Mutations in a minibinder against a RelE/StbE family toxin

The target was an addiction module toxin of the RelE/StbE family, from Bacillaceae.

Target sequence: MVELRWSLLAAEDLENICLYIEKDSGRYARIIAQEIVGMVDSIPAFPYSGRMVPKYNSEFIREKIIKSYRVIYRIHEEYIEVVRILHQSKQLKDNLEE

Starting binder: DDDALIARLEVAIVKLKAIAVELKDKSKKAKEKFIRILKKVMPEIGKVPDIDIDVDFDDDDDDLEELLKILEEVIKKLQEILKKLEKQ

This is the structural model for those sequences.
């Protein structure tokens, strides 16, 4: 079974998400943190079960969605790296010309 | 609020695991990030009764093996705290 690694960027993404939610609900912040970490911990069992991310056109860059969050990860030969965690609606706005 | 503390501890564990990878690459910035993360976490740990983490940090940047040992010990302690809070 391959090693799972968190990039610092992905860890900071998780922190920012949880701090944002905590302003309204500590309980929901806990739920989201534990659901994202739990889903990430499951990735090595089925690395290719996530969708390819069309932007990168690579079978080794995948995403999984939990609630409204995209967890983007990269498959390497000996490890898997979580690269980013993005809120799906926020990413859509960032990509659109206003 | 125990729920908010649990979320913050989950995040802290993830951040420390991420920095462990950078420390193995002997990045000088990784030590600075480790110190910053640890300083942010220690006040939260102090809010949990019966938990005592004693981190004796030396200014010597070149002792990678000791930094990794301290990092591993802090992660284990945070995981123990998390288990205690979840049982409440």

All structures and effects described here are model predictions, and none was tested in an experiment.

The first variant put Asp3Trp and Ile19Val into the binder's first helix. Asp3 had lain against target Arg27 and formed a salt bridge with target Arg30, while Ile19 touched target Leu8. The pair was predicted to be harmless, and the starting binder remained the parent sequence, the best so far. Trp3 covered target Gly26, Arg27 and Arg30, perhaps making up in packing for the lost bridge, and Val19 only grazed target Leu8.

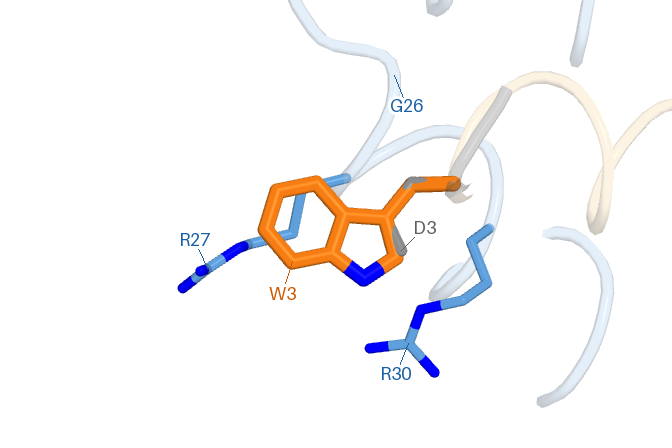
Asp3Trp beside target Gly26, Arg27 and Arg30, with the old side chain gray, the new one orange and target residues blue. The close-ups each come from a single predicted structure, whose polar contacts are dashed; the text follows the consensus of the predictions, so the two can differ.

Val11Trp and Val21Gln replaced valines that rested, respectively, on target Leu14, Glu15 and Cys18 and on target Arg5. Computed binding held level, and neither mutation was kept. Both positions retained their partners, and Trp11 also reached target Leu19, suggesting room for a large ring but little reward.

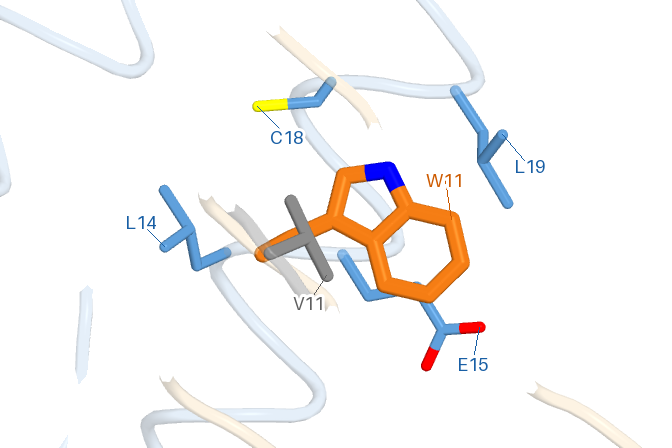
Val11Trp with target Leu14, Glu15, Cys18 and Leu19.

Ile6Asp and Val14Phe came next. Ile6 had leaned on target Arg30, and Val14 sat among target Trp6, Ala11 and Leu14. This variant scored far below the parent sequence, with no reliable bound structure. Phenylalanine may have been too large for the valine's hydrophobic site, although the loss of Ile6 could also have mattered.

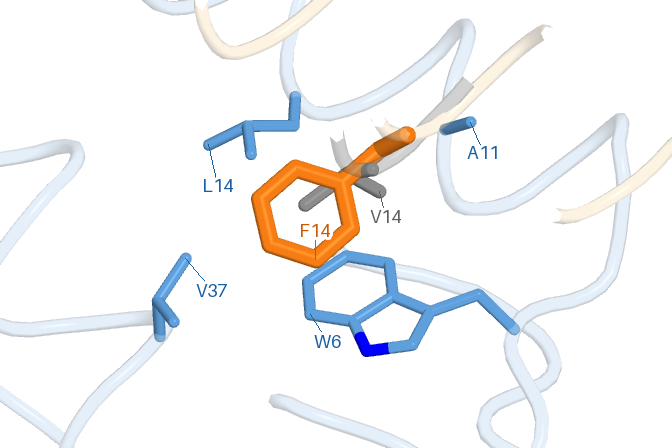
Val14Phe with target Trp6, Ala11, Leu14 and Val37.

Another variant combined Asp3Gln, Ala18Gln, Glu22Val and Glu86Asp. Asp3 had paired with target Arg30, Ala18 lay on target Trp6 and Leu8, binder Glu22 touched target Leu8, and Glu86 in the third helix hydrogen-bonded to target Gln34. Computed binding went down. Gln3 made a hydrogen bond in place of the salt bridge, Gln18 and Asp86 kept their partners, and both Val22 and the unchanged Ile19 left target Leu8. Thinner packing there, or a polar glutamine against hydrophobic residues, might explain the drop.

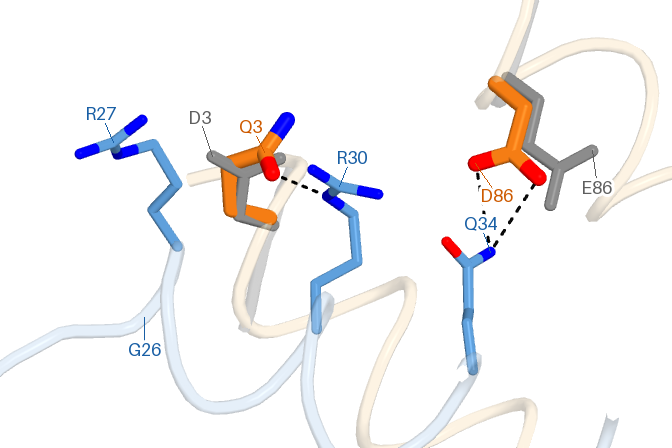
Asp3Gln and Glu86Asp with target Gly26, Arg27, Arg30 and Gln34.

Ala7Phe, Arg8Trp, Val14Met and Glu22Val were introduced together. Ala7 had faced target Ala29 and Arg30, Arg8 bridged to target Glu22, Val14 occupied the site by target Trp6, and binder Glu22 met target Leu8. They were predicted to weaken binding greatly, and no trustworthy complex emerged. Crowding at binder positions 7 and 14 was plausible, as was a penalty for removing the salt bridge.

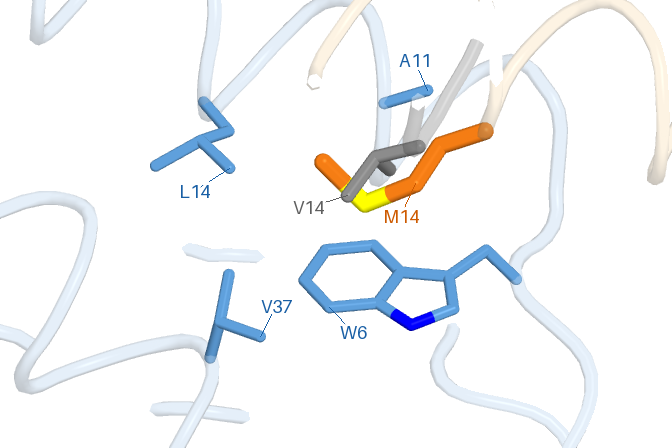
Val14Met with target Trp6, Ala11, Leu14 and Val37.

Val14Glu and Ile19Arg placed charges where the binder had contacted target Trp6, Ala11, Leu14 and Leu8. The result was expected to be a far weaker binder, and its position on the target was uncertain. Burying charged groups against nonpolar side chains costs them their surrounding water, a likely problem here.

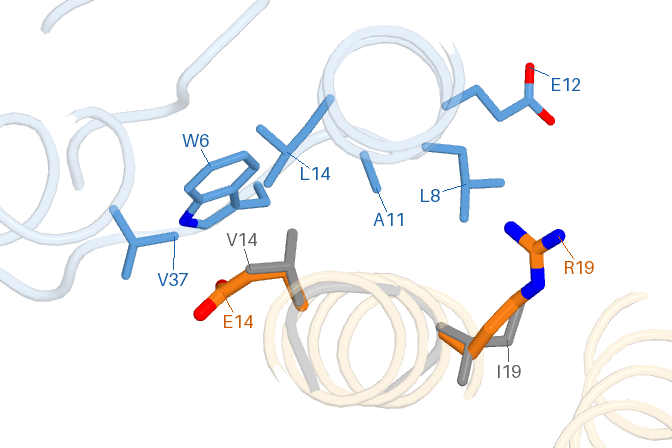
Val14Glu and Ile19Arg with target Trp6, Leu8, Ala11, Glu12, Leu14 and Val37.

Ala4Glu altered a residue touching target Glu22, and Lys40Arg a second-helix residue paired with target Glu15. The variant scored level with the parent sequence and was set aside. Arg40 preserved the salt bridge. Glu4 brought a like charge near target Glu22, apparently tolerable at this edge of the interface.

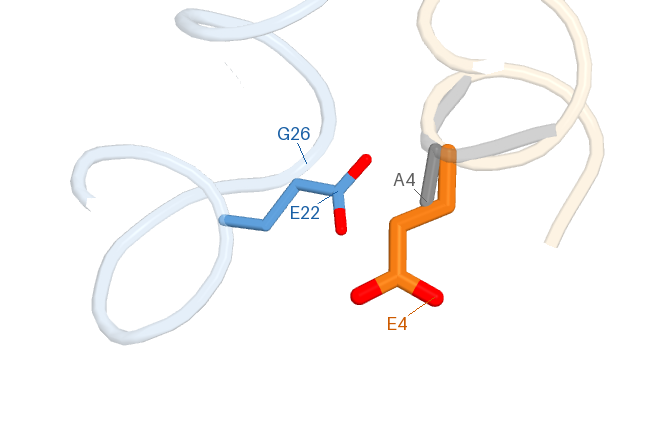
Ala4Glu with target Glu22 and Gly26.

Asp3Glu, Ala4Asp, Ala7Met and Glu22Val followed. Asp3 and Ala7 had both met target Arg30, Ala4 target Glu22, and binder Glu22 target Leu8. The set was predicted to leave binding about unchanged and was not retained. Glu3 kept the salt bridge, Val22 stayed on target Leu8, and Met7 extended to target Cys18 and Glu22. That extra packing may have been offset by Asp4 sitting near target Glu22 and by Glu10 losing its hydrogen bond to target Gln34.

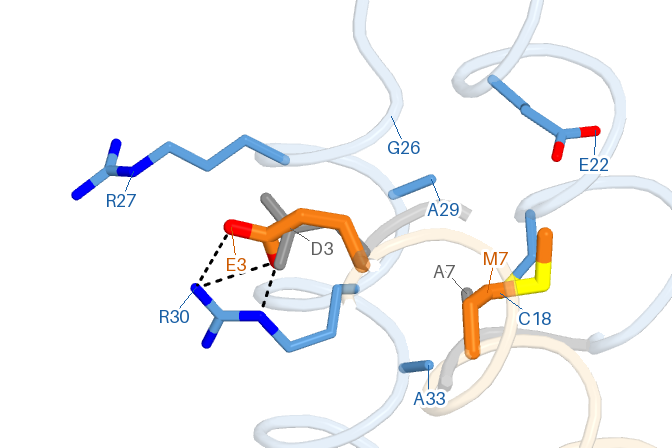
Ala7Met and Asp3Glu with target Cys18, Glu22, Gly26, Arg27, Ala29, Arg30 and Ala33.

Glu10Tyr was paired with Ser27Pro. Glu10 had lain on target Ala33 and Gln34, hydrogen-bonding to the latter, while Ser27 sat in a loop with no lasting target contact. The pair was predicted to strengthen binding and became the parent sequence. Tyr10 gave up the hydrogen bond but spread across target Ala33, Gln34 and Val37, a largely nonpolar patch that probably suited a ring better than a carboxylate. Pro27 stayed off the target but might have stiffened the loop, so the credit could not be assigned.

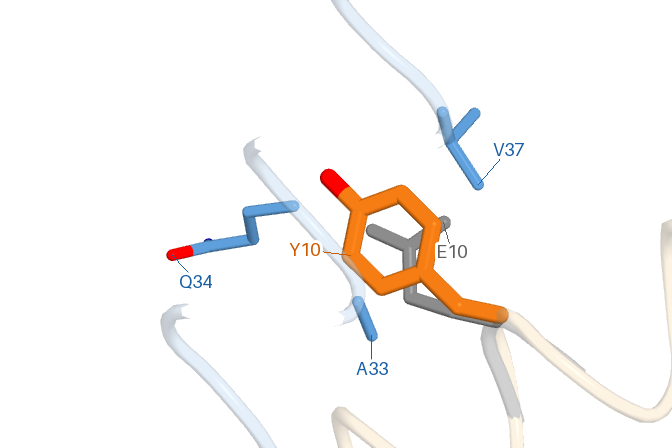
Glu10Tyr with target Ala33, Gln34 and Val37.

On this new parent sequence, Asp3His and Ala4Arg changed the residues contacting target Gly26, Arg27 and Arg30 and target Glu22, respectively. Computed binding barely moved, and neither was adopted. His3 hydrogen-bonded to target Arg30, while Arg4 bonded to the backbone of target Glu22 and touched target Gly26. This end of the helix again seemed permissive.

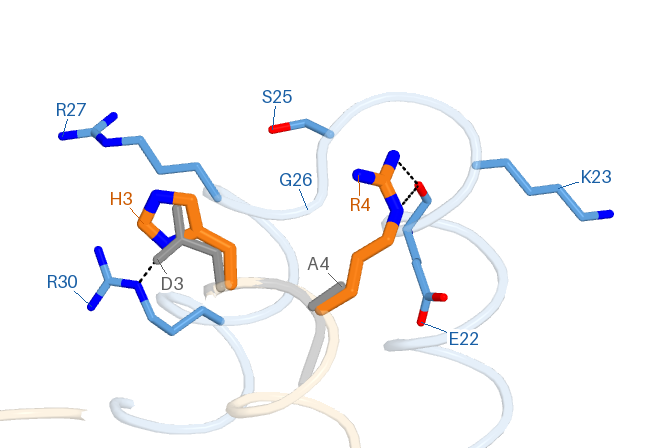
Asp3His and Ala4Arg with target Glu22, Lys23, Ser25, Gly26, Arg27 and Arg30.

Tyr10Gly, Val11Lys, Val21Glu and Glu22Ile were made at once. Tyr10 had covered the patch around target Ala33, Val11 the one around target Leu14, and Val21 target Arg5, while binder Glu22 only brushed target Leu8. The combination was predicted to be very harmful and gave no dependable binding mode. Glycine removed the ring and tends to destabilize helices, and lysine put a charge by target Leu14 and Cys18; either could have contributed.

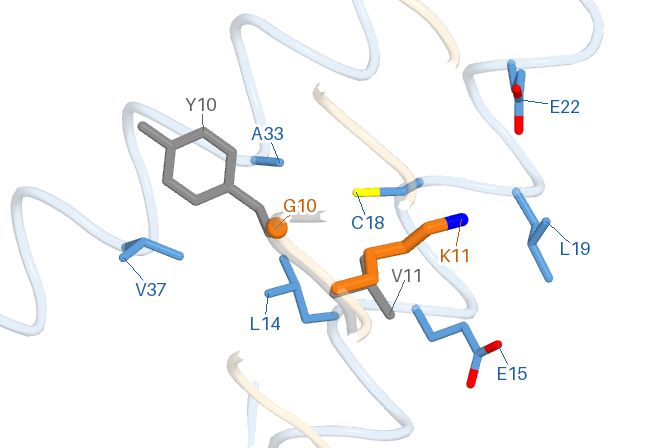
Val11Lys and Tyr10Gly with target Leu14, Glu15, Cys18, Leu19, Glu22, Ala33 and Val37.

The next variant carried Asp3Trp, Ala7Trp, Tyr10Val and Val14Trp, at positions that had contacted target Arg30, Ala29, the Ala33 patch and the Trp6 site, respectively. It scored below the parent sequence. Trp3 lacked the salt bridge, and Trp7 found broad contacts, including a hydrogen bond to target Glu22. However, Val10 hardly reached the target, and Trp14 kept only target Trp6. The unchanged Val11 and Ala18 also lost contacts, suggesting that the added bulk had shifted the helix.

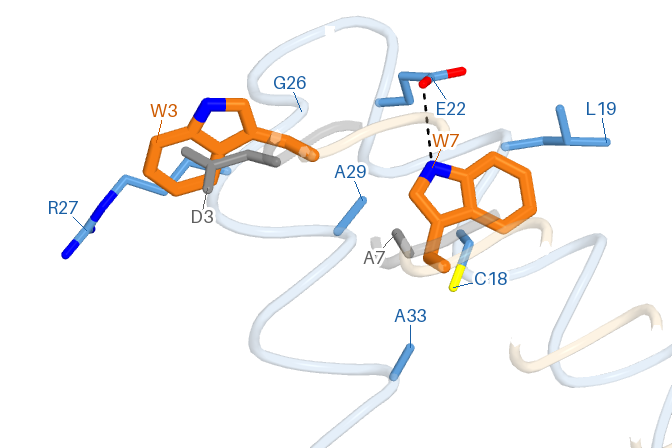
Ala7Trp and Asp3Trp with target Cys18, Leu19, Glu22, Gly26, Arg27, Ala29 and Ala33.

Asp3Gln, Tyr10His, Val14Trp and Glu86Tyr replaced the salt bridge to target Arg30, the ring on target Ala33, the valine by target Trp6 and the hydrogen bond to target Gln34. Computed binding fell sharply, with no credible docked arrangement. An oversized residue at position 14 was again a suspect, possibly compounded by the other losses.

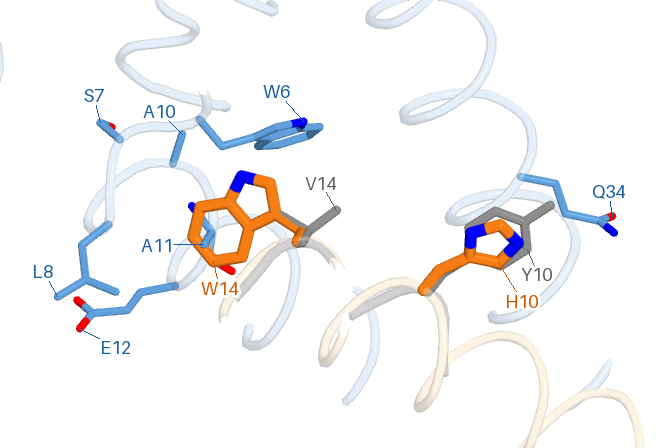
Val14Trp and Tyr10His, laid onto the parent sequence's pose, with target Trp6, Ser7, Leu8, Ala10, Ala11, Glu12 and Gln34.

Ala12Leu in the first helix was combined with Lys28Ala, Phe34Tyr and Ile45Val in the second. None of the old residues had touched the target consistently. The set was predicted to be helpful and became the parent sequence. Only Tyr34 contacted the target, settling on its Leu8 as binder Lys33 left. Binder Asp25 gained a salt bridge with target Arg5, and Arg8 lost its bridge to target Glu22. A small repositioning of the helices may have been responsible, but no mutation was tested alone.

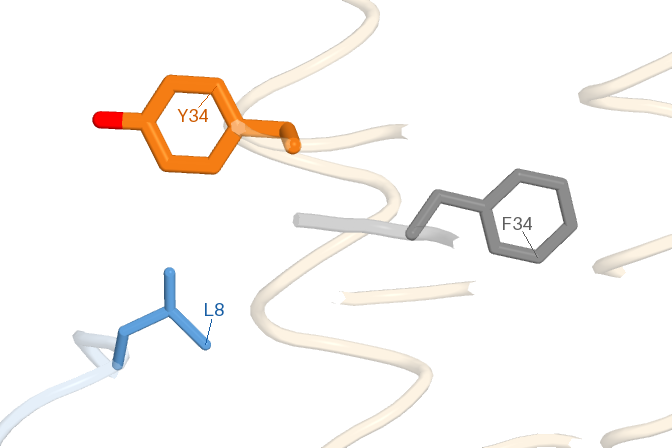
Phe34Tyr with target Leu8, the old binder laid onto the new pose.

Ile6Glu, Tyr10Trp, Ile37Met and Glu86Asp were then tried. Ile6 had rested on target Arg30 and Tyr10 on the Ala33 patch; Ile37 skimmed target Leu8, and Glu86 bonded to target Gln34. The variant was expected to be a weaker binder. Glu6 and Trp10 kept the same partners and Met37 packed on target Leu8, but the shorter Asp86 lost the hydrogen bond. Beyond that loss, the contacts offered little explanation.

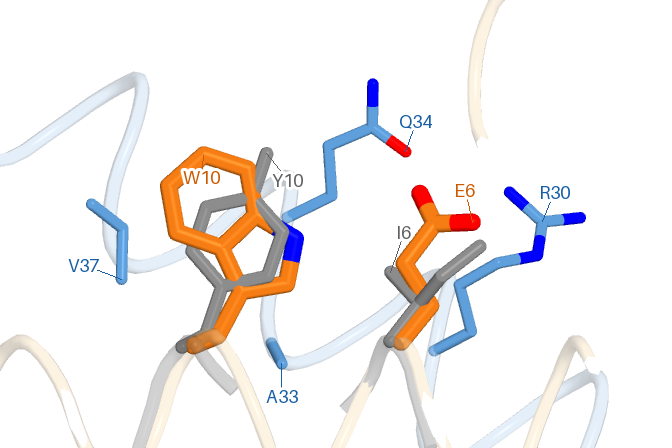
Tyr10Trp and Ile6Glu with target Arg30, Ala33, Gln34 and Val37.

Arg36Ile and Leu67Ile changed residues in the second and third helices that had no steady target contact. Computed binding stayed about the same, and the parent sequence stood. Neither isoleucine engaged the target, consistent with the lack of effect.

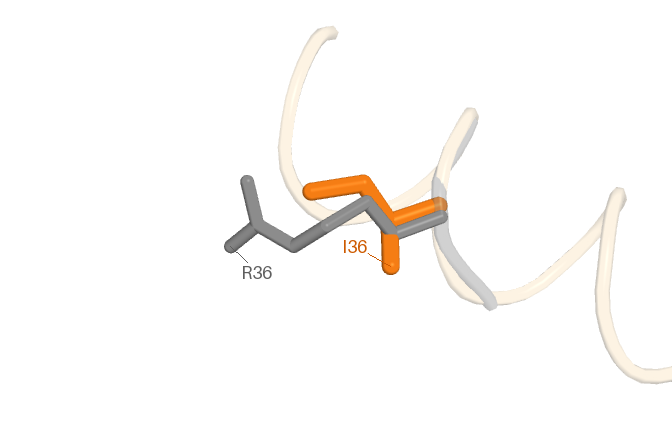
Arg36Ile, with no target residue near enough to draw.

Val14Trp and Ala18Glu enlarged residues that shared target Trp6, with Val14 also on target Ala11 and Leu14 and Ala18 on target Leu8. They were predicted to weaken binding. Glu18 and binder Glu22 both formed salt bridges with target Arg5, but Trp14 moved to target Leu4 and Trp6, leaving Ala11 and Leu14. Binder Tyr10, Val11 and Lys15 each lost packing, so the new bridges apparently did not repay a disturbed central fit.

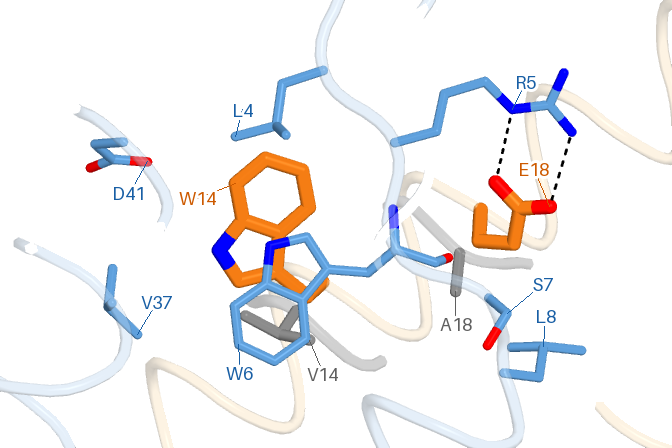
Ala18Glu and Val14Trp with target Leu4, Arg5, Trp6, Ser7, Leu8, Val37 and Asp41.

The best design carried Glu10Tyr, Ala12Leu, Ser27Pro, Lys28Ala, Phe34Tyr and Ile45Val. It was expected to be a far stronger binder than the start, and its interface was modelled with confidence.

Final binder: DDDALIARLYVLIVKLKAIAVELKDKPAKAKEKYIRILKKVMPEVGKVPDIDIDVDFDDDDDDLEELLKILEEVIKKLQEILKKLEKQ

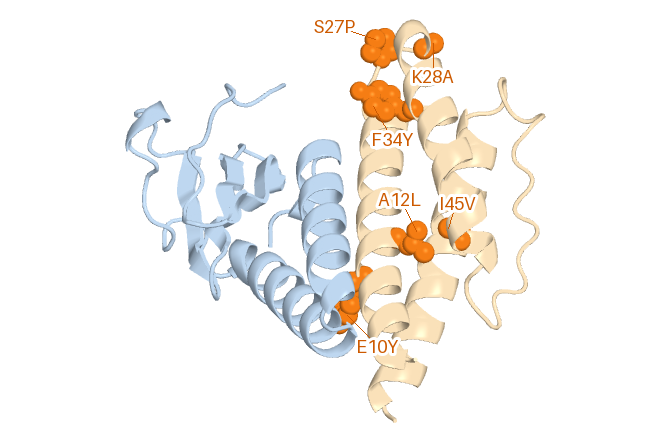
The final complex, target pale blue and binder pale orange, with side chains that differ from the start as orange spheres.

The predictions favored a binder whose first helix carried the interface with compact hydrophobic side chains at its center: Val14 among target Trp6, Ala11 and Leu14, Ala18 on target Trp6 and Leu8, and Val11, which tolerated tryptophan, on target Leu14 and Cys18. They also favored variants with Tyr10 across target Ala33, Gln34 and Val37 and with Tyr34 on target Leu8. Polar contacts bordered this core: Asp3 with target Arg30, Arg8 and Lys15 with target Glu15, Asp25 with target Arg5, and Glu86 with target Gln34. Binder positions 3 and 4 accepted varied chemistry without gain.

Bulk or charge at binder position 14 was the clearest thing to avoid, since every variant that replaced Val14 scored below its parent sequence. Replacing Tyr10 or Glu86, putting an acid at position 6, or enlarging Ala18 was also disfavored, although all of these were tried only alongside other mutations.